# Mutating a nanobody against an AraC family regulator

The target is an AraC family transcriptional regulator from Methylobacterium.

Target sequence: MSDYIWERRLLRAGHQLSNIEHGHLPIGTVAYSCGFSSQAHFSRRFKAHHGMTPSEFRQAALEVAR

Starting nanobody, numbered sequentially along the chain: QVQLVESGGGLVQAGGSLRLSCAASGITFRIFFLGWYRQAPGKERELVAGILVVIGTLYYADSVKGRFTISRDNAKNTVYLQMNSLKPEDTAVYYCAAYLRSPSSPFYWGQGTQVTVSS

This is the structural model for those sequences.
């Protein structure tokens, strides 16, 4: 699999998780909307790329926006 | 020790401009967010502008959109707030803040710099 495709999907996921209007969406929903077929795979790739789990990333984005 | 040092505050006439700077040092974890908050007397602190460093997203409060610009000098670990078309309601103490990718104490704050806009 091209690392370029995964990097763009993970960037899109980061943008969705940081959008406070999307804070109600389950992590799995974000994963599937960004082209991942598995939440476990998504979380692993997301943490490897962004240095935080999807849940940690979302929580941090909400805290800085307050 | 993480330190954030603000500069550039002062007294300015309505319609004028100021540029705030925030120099960060002692960073031991990756930065998630850098930004500016402000607090006027008797009011709650509010986010003014910020950068989600990990993905490059910029935030602006509605009250400052089109007038304020946040930017970052990657080489110097410095964040700037260019404030144009200042209004008396922009009068506040402005705080630089950093949110680090750290599990125990993620927020770090500067001492604040006073911005006073006279009519």
């Amino acid at each position: 699999m091209s690392d370029y495709i995964w990097e763009r999907r993970l960037l899109r996921a980061g943008h969705q998780l940081s959008n406070i209007e999307h804070g109600h969406l389950p992590i799995g929903t974000v994963a599937y909307s960004c082209g991942f077929s598995s939440q476990a795979h998504f979380s692993r790739r997301f943490k490897a790329h962004h240095g935080m789990t999807p849940s940690e990333f979302r929580q941090a984005a909400l805290e800085v926006a307050r | 020790q993480v330190q954030l040092v603000e500069s550039g505050g002062g007294l300015v006439q309505a319609g004028g401009s100021l540029r705030l700077s925030c120099a960060a040092s002692g960073i031991t974890f990756r930065i998630f967010f850098l930004g500016w908050y402000r607090q006027a007397p008797g009011k709650e602190r509010e986010l003014v502008a910020g950068i989600l460093v990990v993905i490059g997203t910029l935030y602006y409060a509605d009250s400052v959109k089109g007038r304020f610009t946040i930017s970052r000098d990657n080489a110097k670990n410095t964040v700037y707030l260019q404030m144009n078309s200042l209004k008396p309601e922009d009068t506040a103490v402005y705080y630089c803040a950093a949110y680090l990718r750290s599990p125990s104490s993620p927020f770090y704050w500067g001492q604040g710099t006073q911005v006073t806009v006279s009519s």

All structures and changes in binding described here come from computation, not from experiment.

## Variant 1

Problem: How does Y99→R, in the nanobody's CDR3, compare with the starting design?

Solution: Computed binding stays about the same. Y99 packs against target A60 and V64, whereas arginine keeps A60, loses V64 and forms a salt bridge with target E63. Elsewhere, binder L47 and P103 pick up target A65 and E56, respectively, while binder F32 loses V64. These gains and losses may cancel, and the start remains the working design.

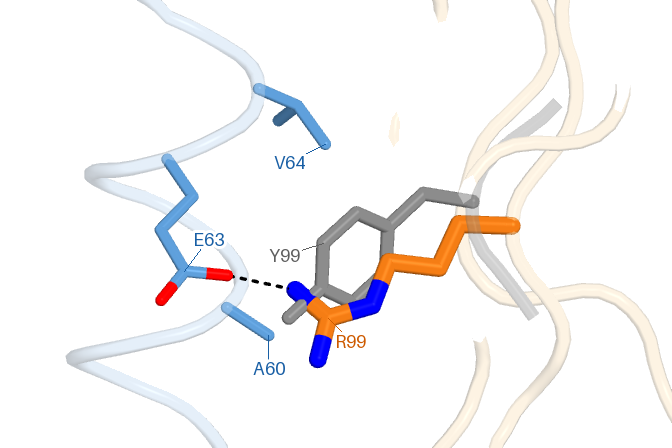
Y99→R beside target A60, E63 and V64, with the old side chain gray, the new one orange and target residues blue. The close-ups each come from a single predicted structure, whose polar contacts are dashed; the description keeps to bonds found in a majority of the models.

## Variant 2

Problem: What happens when F33→I in CDR1 is paired with I55→L in CDR2?

Solution: The variant is predicted to bind far worse and is dropped. In the working design, F33 rests on target V64, and I55 fits against target L11, G14, H15 and F57. Both replacements are hydrophobic but differ in shape from the originals. No reliable pose emerges, and either mutation could be responsible.

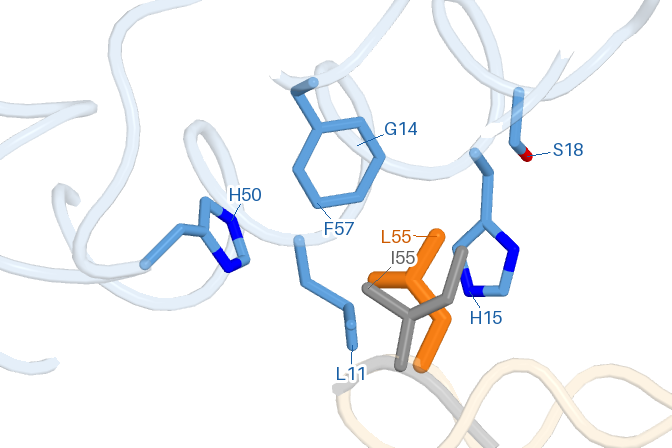
I55→L, overlaid on the earlier pose, with target L11, G14, H15, S18, H50 and F57.

## Variant 3

Problem: How does the nanobody fare with F33→S and, in CDR3, F107→I?

Solution: It ranks much worse. Both phenylalanines normally touch target V64, and F107 also lies against target E63. Removing two rings plausibly strips V64 of much of its nonpolar cover, though the variant's placement is too uncertain to show this. The working design stands.

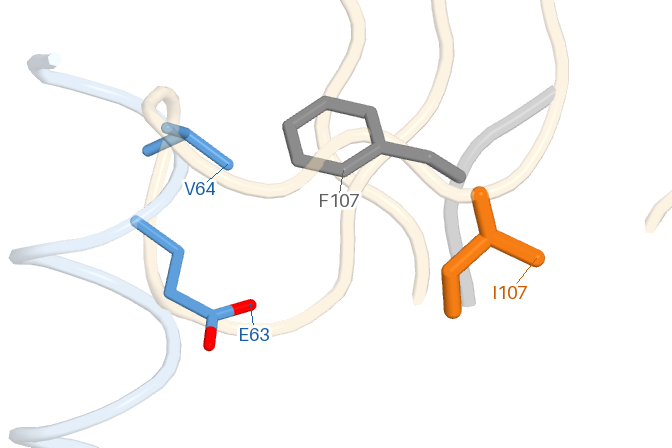
F107→I, overlaid on the earlier pose, near target E63 and V64.

## Variant 4

Problem: What does adding a hydroxyl through F32→Y, in CDR1, do?

Solution: Computed binding falls sharply. F32 sits against target M52, F57, A60, A61 and V64, a hydrophobic patch formed by a helix and the preceding loop. Tyrosine yields no dependable pose, perhaps because its hydroxyl finds neither room nor a hydrogen-bonding partner there. F32 stays.

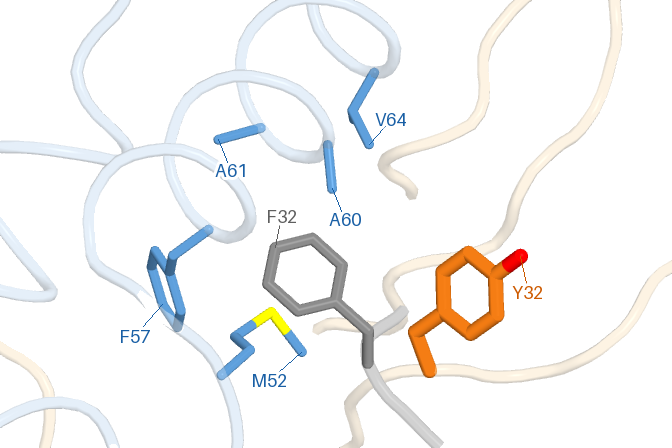
F32→Y among target M52, F57, A60, A61 and V64.

## Variant 5

Problem: What about a larger ring system at the same position, F32→W?

Solution: This too is predicted to impair binding severely, and it leaves the pose uncertain. Tryptophan is hydrophobic enough for the patch around target F57 but may be too bulky. Together with tyrosine, it suggests a site closely matched to phenylalanine, which is retained.

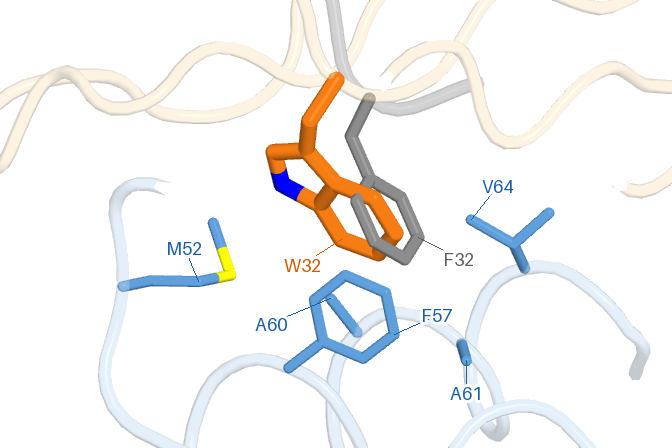
F32→W with target M52, F57, A60, A61 and V64.

## Variant 6

Problem: How does V54→F in CDR2 affect the interaction?

Solution: The modelled interaction gets weaker. Valine packs against target F57, while phenylalanine meets target H49 and H50 instead. The ring probably cannot fit where valine sits, and the histidines appear to be a poor exchange. The working design keeps V54.

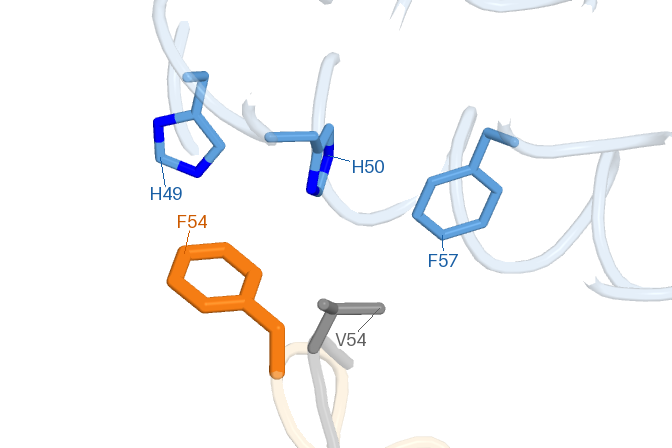
V54→F near target H49, H50 and F57.

## Variant 7

Problem: What follows from combining F33→W with R101→L in CDR3?

Solution: The pair ranks worse and is set aside. R101 hydrogen-bonds to the backbone of target H50 and leans on target M52; a leucine side chain cannot make that bond. Tryptophan, meanwhile, adds bulk where F33 meets target V64. Without a trustworthy pose, both explanations remain conjecture.

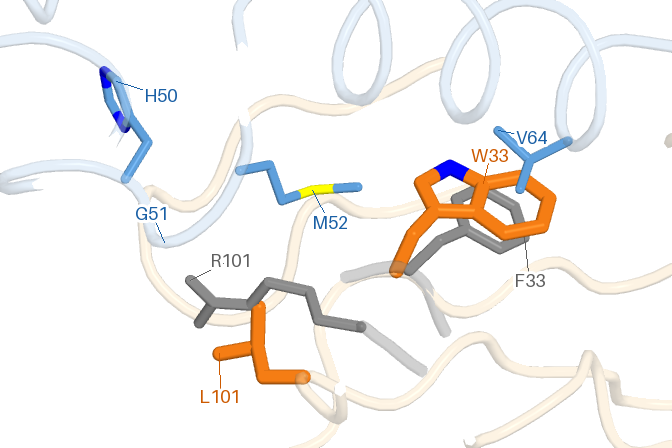
R101→L and F33→W, overlaid on the earlier pose, with target H50, G51, M52 and V64.

## Variant 8

Problem: What is the effect of F32→M together with R101→F?

Solution: Predicted binding is far poorer, and no convincing complex forms in the model. Methionine puts a flexible chain where a flat ring covers target M52 and F57. Phenylalanine at binder position 101 gives up the charge and the bond to target H50. Either change could matter, and neither is kept.

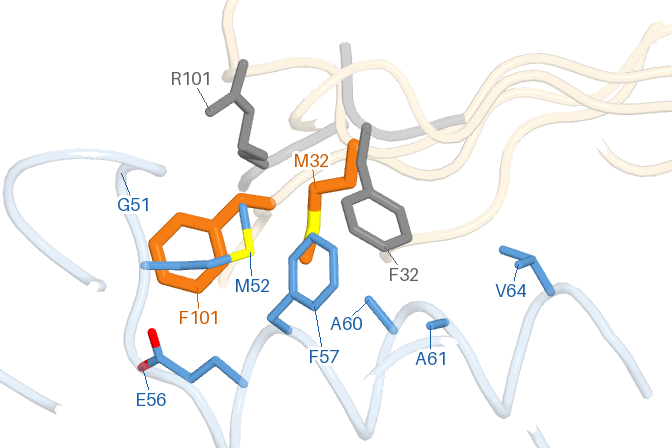
F32→M and R101→F amid target G51, M52, E56, F57, A60, A61 and V64.

## Variant 9

Problem: How does F32→Y behave when accompanied by Y99→Q?

Solution: The variant ranks far below the working design and is discarded. Glutamine removes the ring that lies on target A60 and V64, and the pose is again unresolved. Because F32→Y alone already causes a large predicted loss, this says little about glutamine itself.

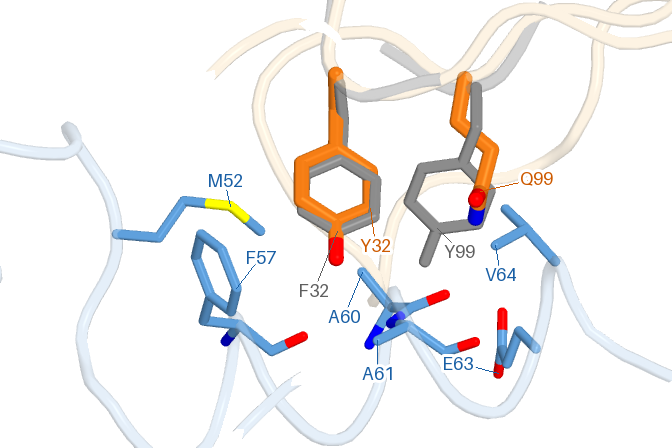
F32→Y and Y99→Q, overlaid on the earlier pose, with target M52, F57, A60, A61, E63 and V64.

## Variant 10

Problem: What do two lysines in CDR3, R101→K and S105→K, do?

Solution: They are predicted to improve binding. Like arginine, K101 is long and positively charged, and it preserves both the bond to target H50's backbone and the packing on target M52. Binder position 105 makes no stable target contact as either residue. Binder F32 loses target V64 and binder F107 loses target E63, so the contacts do not explain the gain. Both lysines enter the working design, with neither individually credited.

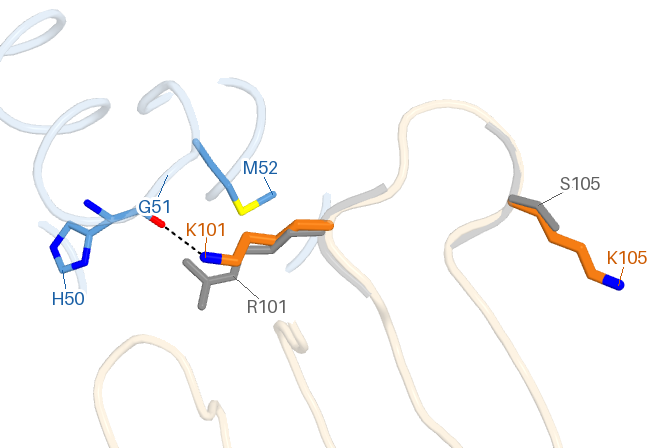
R101→K and S105→K, shown with target H50, G51 and M52.

## Variant 11

Problem: With the lysines in place, what does F33→L do on its own?

Solution: The modelled interaction becomes much weaker, with no credible pose. F33 touches only target V64, yet a smaller hydrophobic residue cannot stand in for it. Its ring may also support neighbouring nanobody loops, which would fit the losses in the paired variants carrying isoleucine, serine or tryptophan here. F33 is kept.

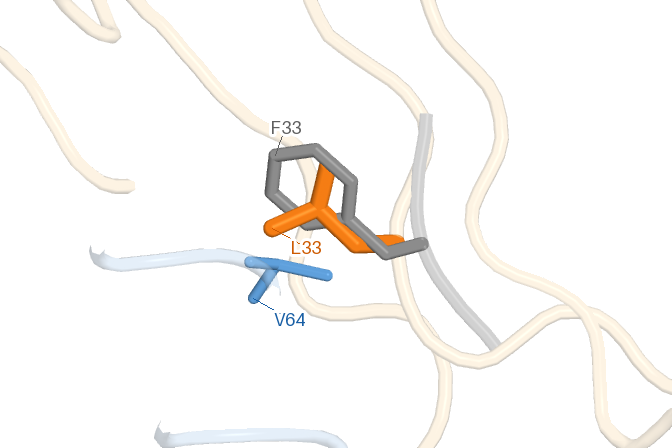
F33→L, overlaid on the earlier pose, beside target V64.

## Variant 12

Problem: How do L52→I and I55→V, both in CDR2, change matters?

Solution: Computed binding goes up. Binder L52 only grazes target S18, whereas I52 packs against target A61. V55 retains isoleucine's contacts with target L11, G14, H15 and F57, and its backbone gains a hydrogen bond to H15. Binder T57 now packs on target S18, and binder Y59 hydrogen-bonds to that serine's backbone. The two mutations may let CDR2 settle closer to this target helix, although their contributions cannot be separated. Both join the working design.

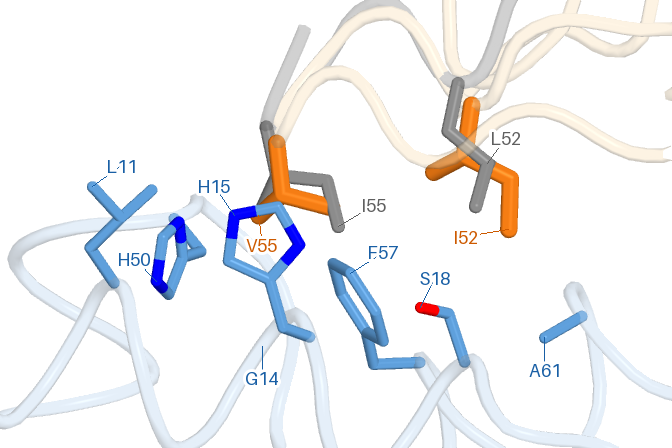
I55→V and L52→I with target L11, G14, H15, S18, H50, F57 and A61.

## Variant 13

Problem: What comes of replacing two tyrosines, with Y59→V in CDR2 and Y99→G in CDR3?

Solution: The nanobody is predicted to bind much worse, and its position becomes uncertain. Valine lacks the hydroxyl with which Y59 can bond to target S18. In the working design, Y99 now packs on target A60, E63 and V64 and hydrogen-bonds to E63. Glycine offers no side chain for this and may also loosen the loop. Both tyrosines stay.

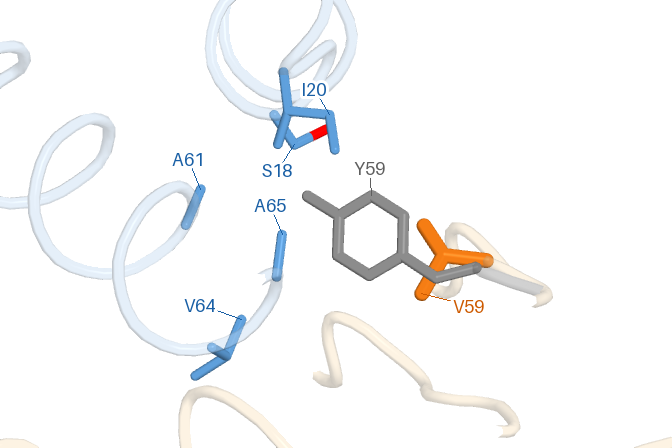
Y59→V, overlaid on the earlier pose, near target S18, I20, A61, V64 and A65.

## Variant 14

Problem: How does F32→D combined with F107→L rank?

Solution: It ranks far worse and is not carried forward. Aspartate brings a negative charge to the nonpolar patch of target M52, F57, A60 and A61, where shedding water is likely to be costly. Leucine removes the ring that currently lies along target E63 and V64. No firm pose is available to check either idea.

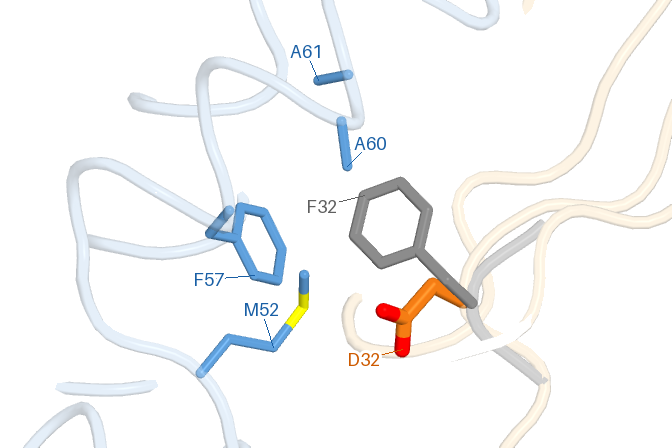
F32→D, overlaid on the earlier pose, against target M52, F57, A60 and A61.

## Variant 15

Problem: What results from F32→L alongside Y99→G?

Solution: Computed binding drops steeply, with no settled pose. Leucine is hydrophobic but lacks the flat face that F32 presents to the patch around target F57. Glycine again forfeits Y99's contacts with target A60, E63 and V64. The loss cannot be pinned on either one, and the working design is unchanged.

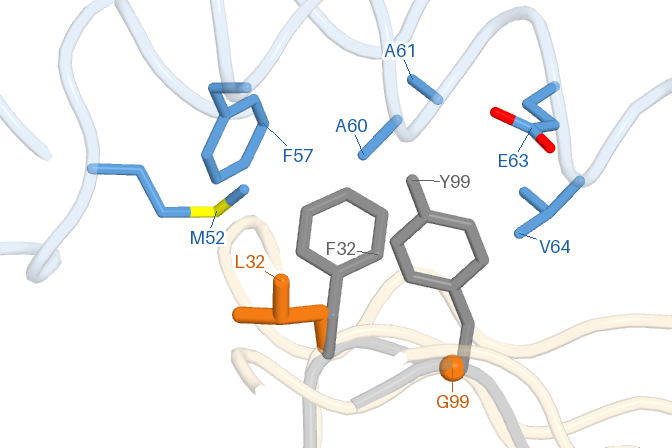
F32→L and Y99→G, overlaid on the earlier pose, with target M52, F57, A60, A61, E63 and V64.

## Variant 16

Problem: What does Y99→R do in the current working design?

Solution: This time the modelled interaction gets stronger. Arginine replaces tyrosine's hydrogen bond to target E63 with a salt bridge and packs on both target A60 and V64. Binder Y59 also reaches V64, while binder K101 loses its bond to target H50. Variant 1 has the same salt bridge without a predicted gain, but there arginine loses V64. The charge pair may therefore pay off only when the surrounding packing survives. R99 is adopted.

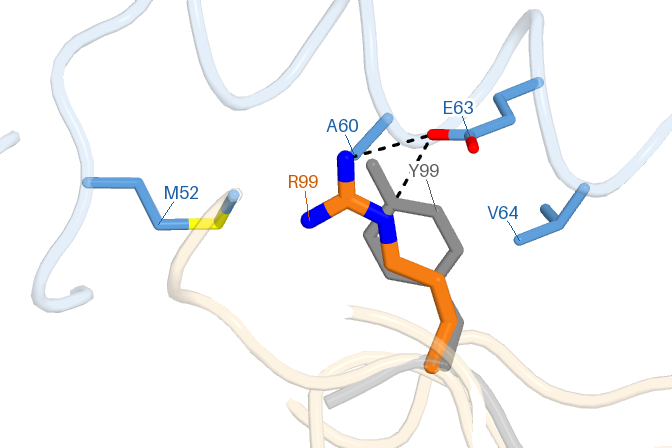
Y99→R with target M52, A60, E63 and V64.

## What the predictions favor

The best design overall is variant 16, carrying L52→I, I55→V, Y99→R, R101→K and S105→K. It is predicted to bind far better than the start, and its interface is modelled with confidence.

Final sequence: QVQLVESGGGLVQAGGSLRLSCAASGITFRIFFLGWYRQAPGKERELVAGIIVVVGTLYYADSVKGRFTISRDNAKNTVYLQMNSLKPEDTAVYYCAARLKSPSKPFYWGQGTQVTVSS

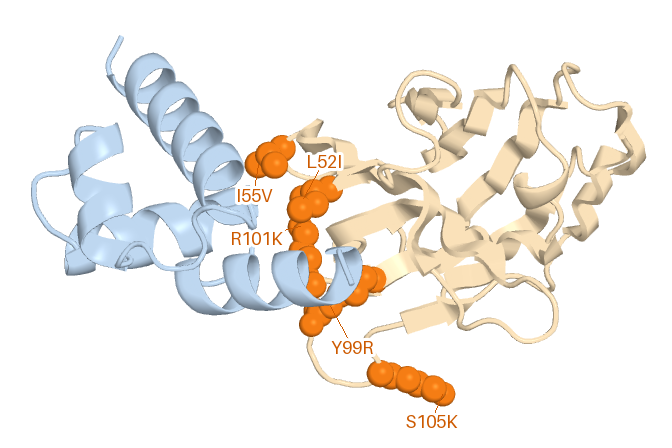
The final complex, with the target pale blue, the binder pale orange and side chains that differ from the start as orange spheres.

The predictions favor close hydrophobic packing on the target helix running through F57 to A65. Binder F32 covers target M52, F57, A60 and A61, while binder F33 and F107 meet target V64. In the nanobody framework, Y37 bonds to V64's backbone and L47 touches target A65.

Against the target's L11 to S18 helix and the nearby F57 and A61, they favor compact, branched side chains at binder I52, V54 and V55. Binder T57 and Y59 supply hydroxyls, with T57 bonding to target H15 and S18, and Y59 to the S18 backbone.

In CDR3, long, positively charged side chains are preferred: R99 pairs with target E63 while preserving its packing, and K101 lies on target M52. Binder K105 arrives together with K101 and has no clear interface role.

The clearest things to avoid are tyrosine or tryptophan at binder position 32, leucine at 33 and phenylalanine at 54. Glycine at 99, valine at 59, aliphatic residues at 107 and hydrophobic residues at 101 also accompany predicted losses, though only in combination with other mutations.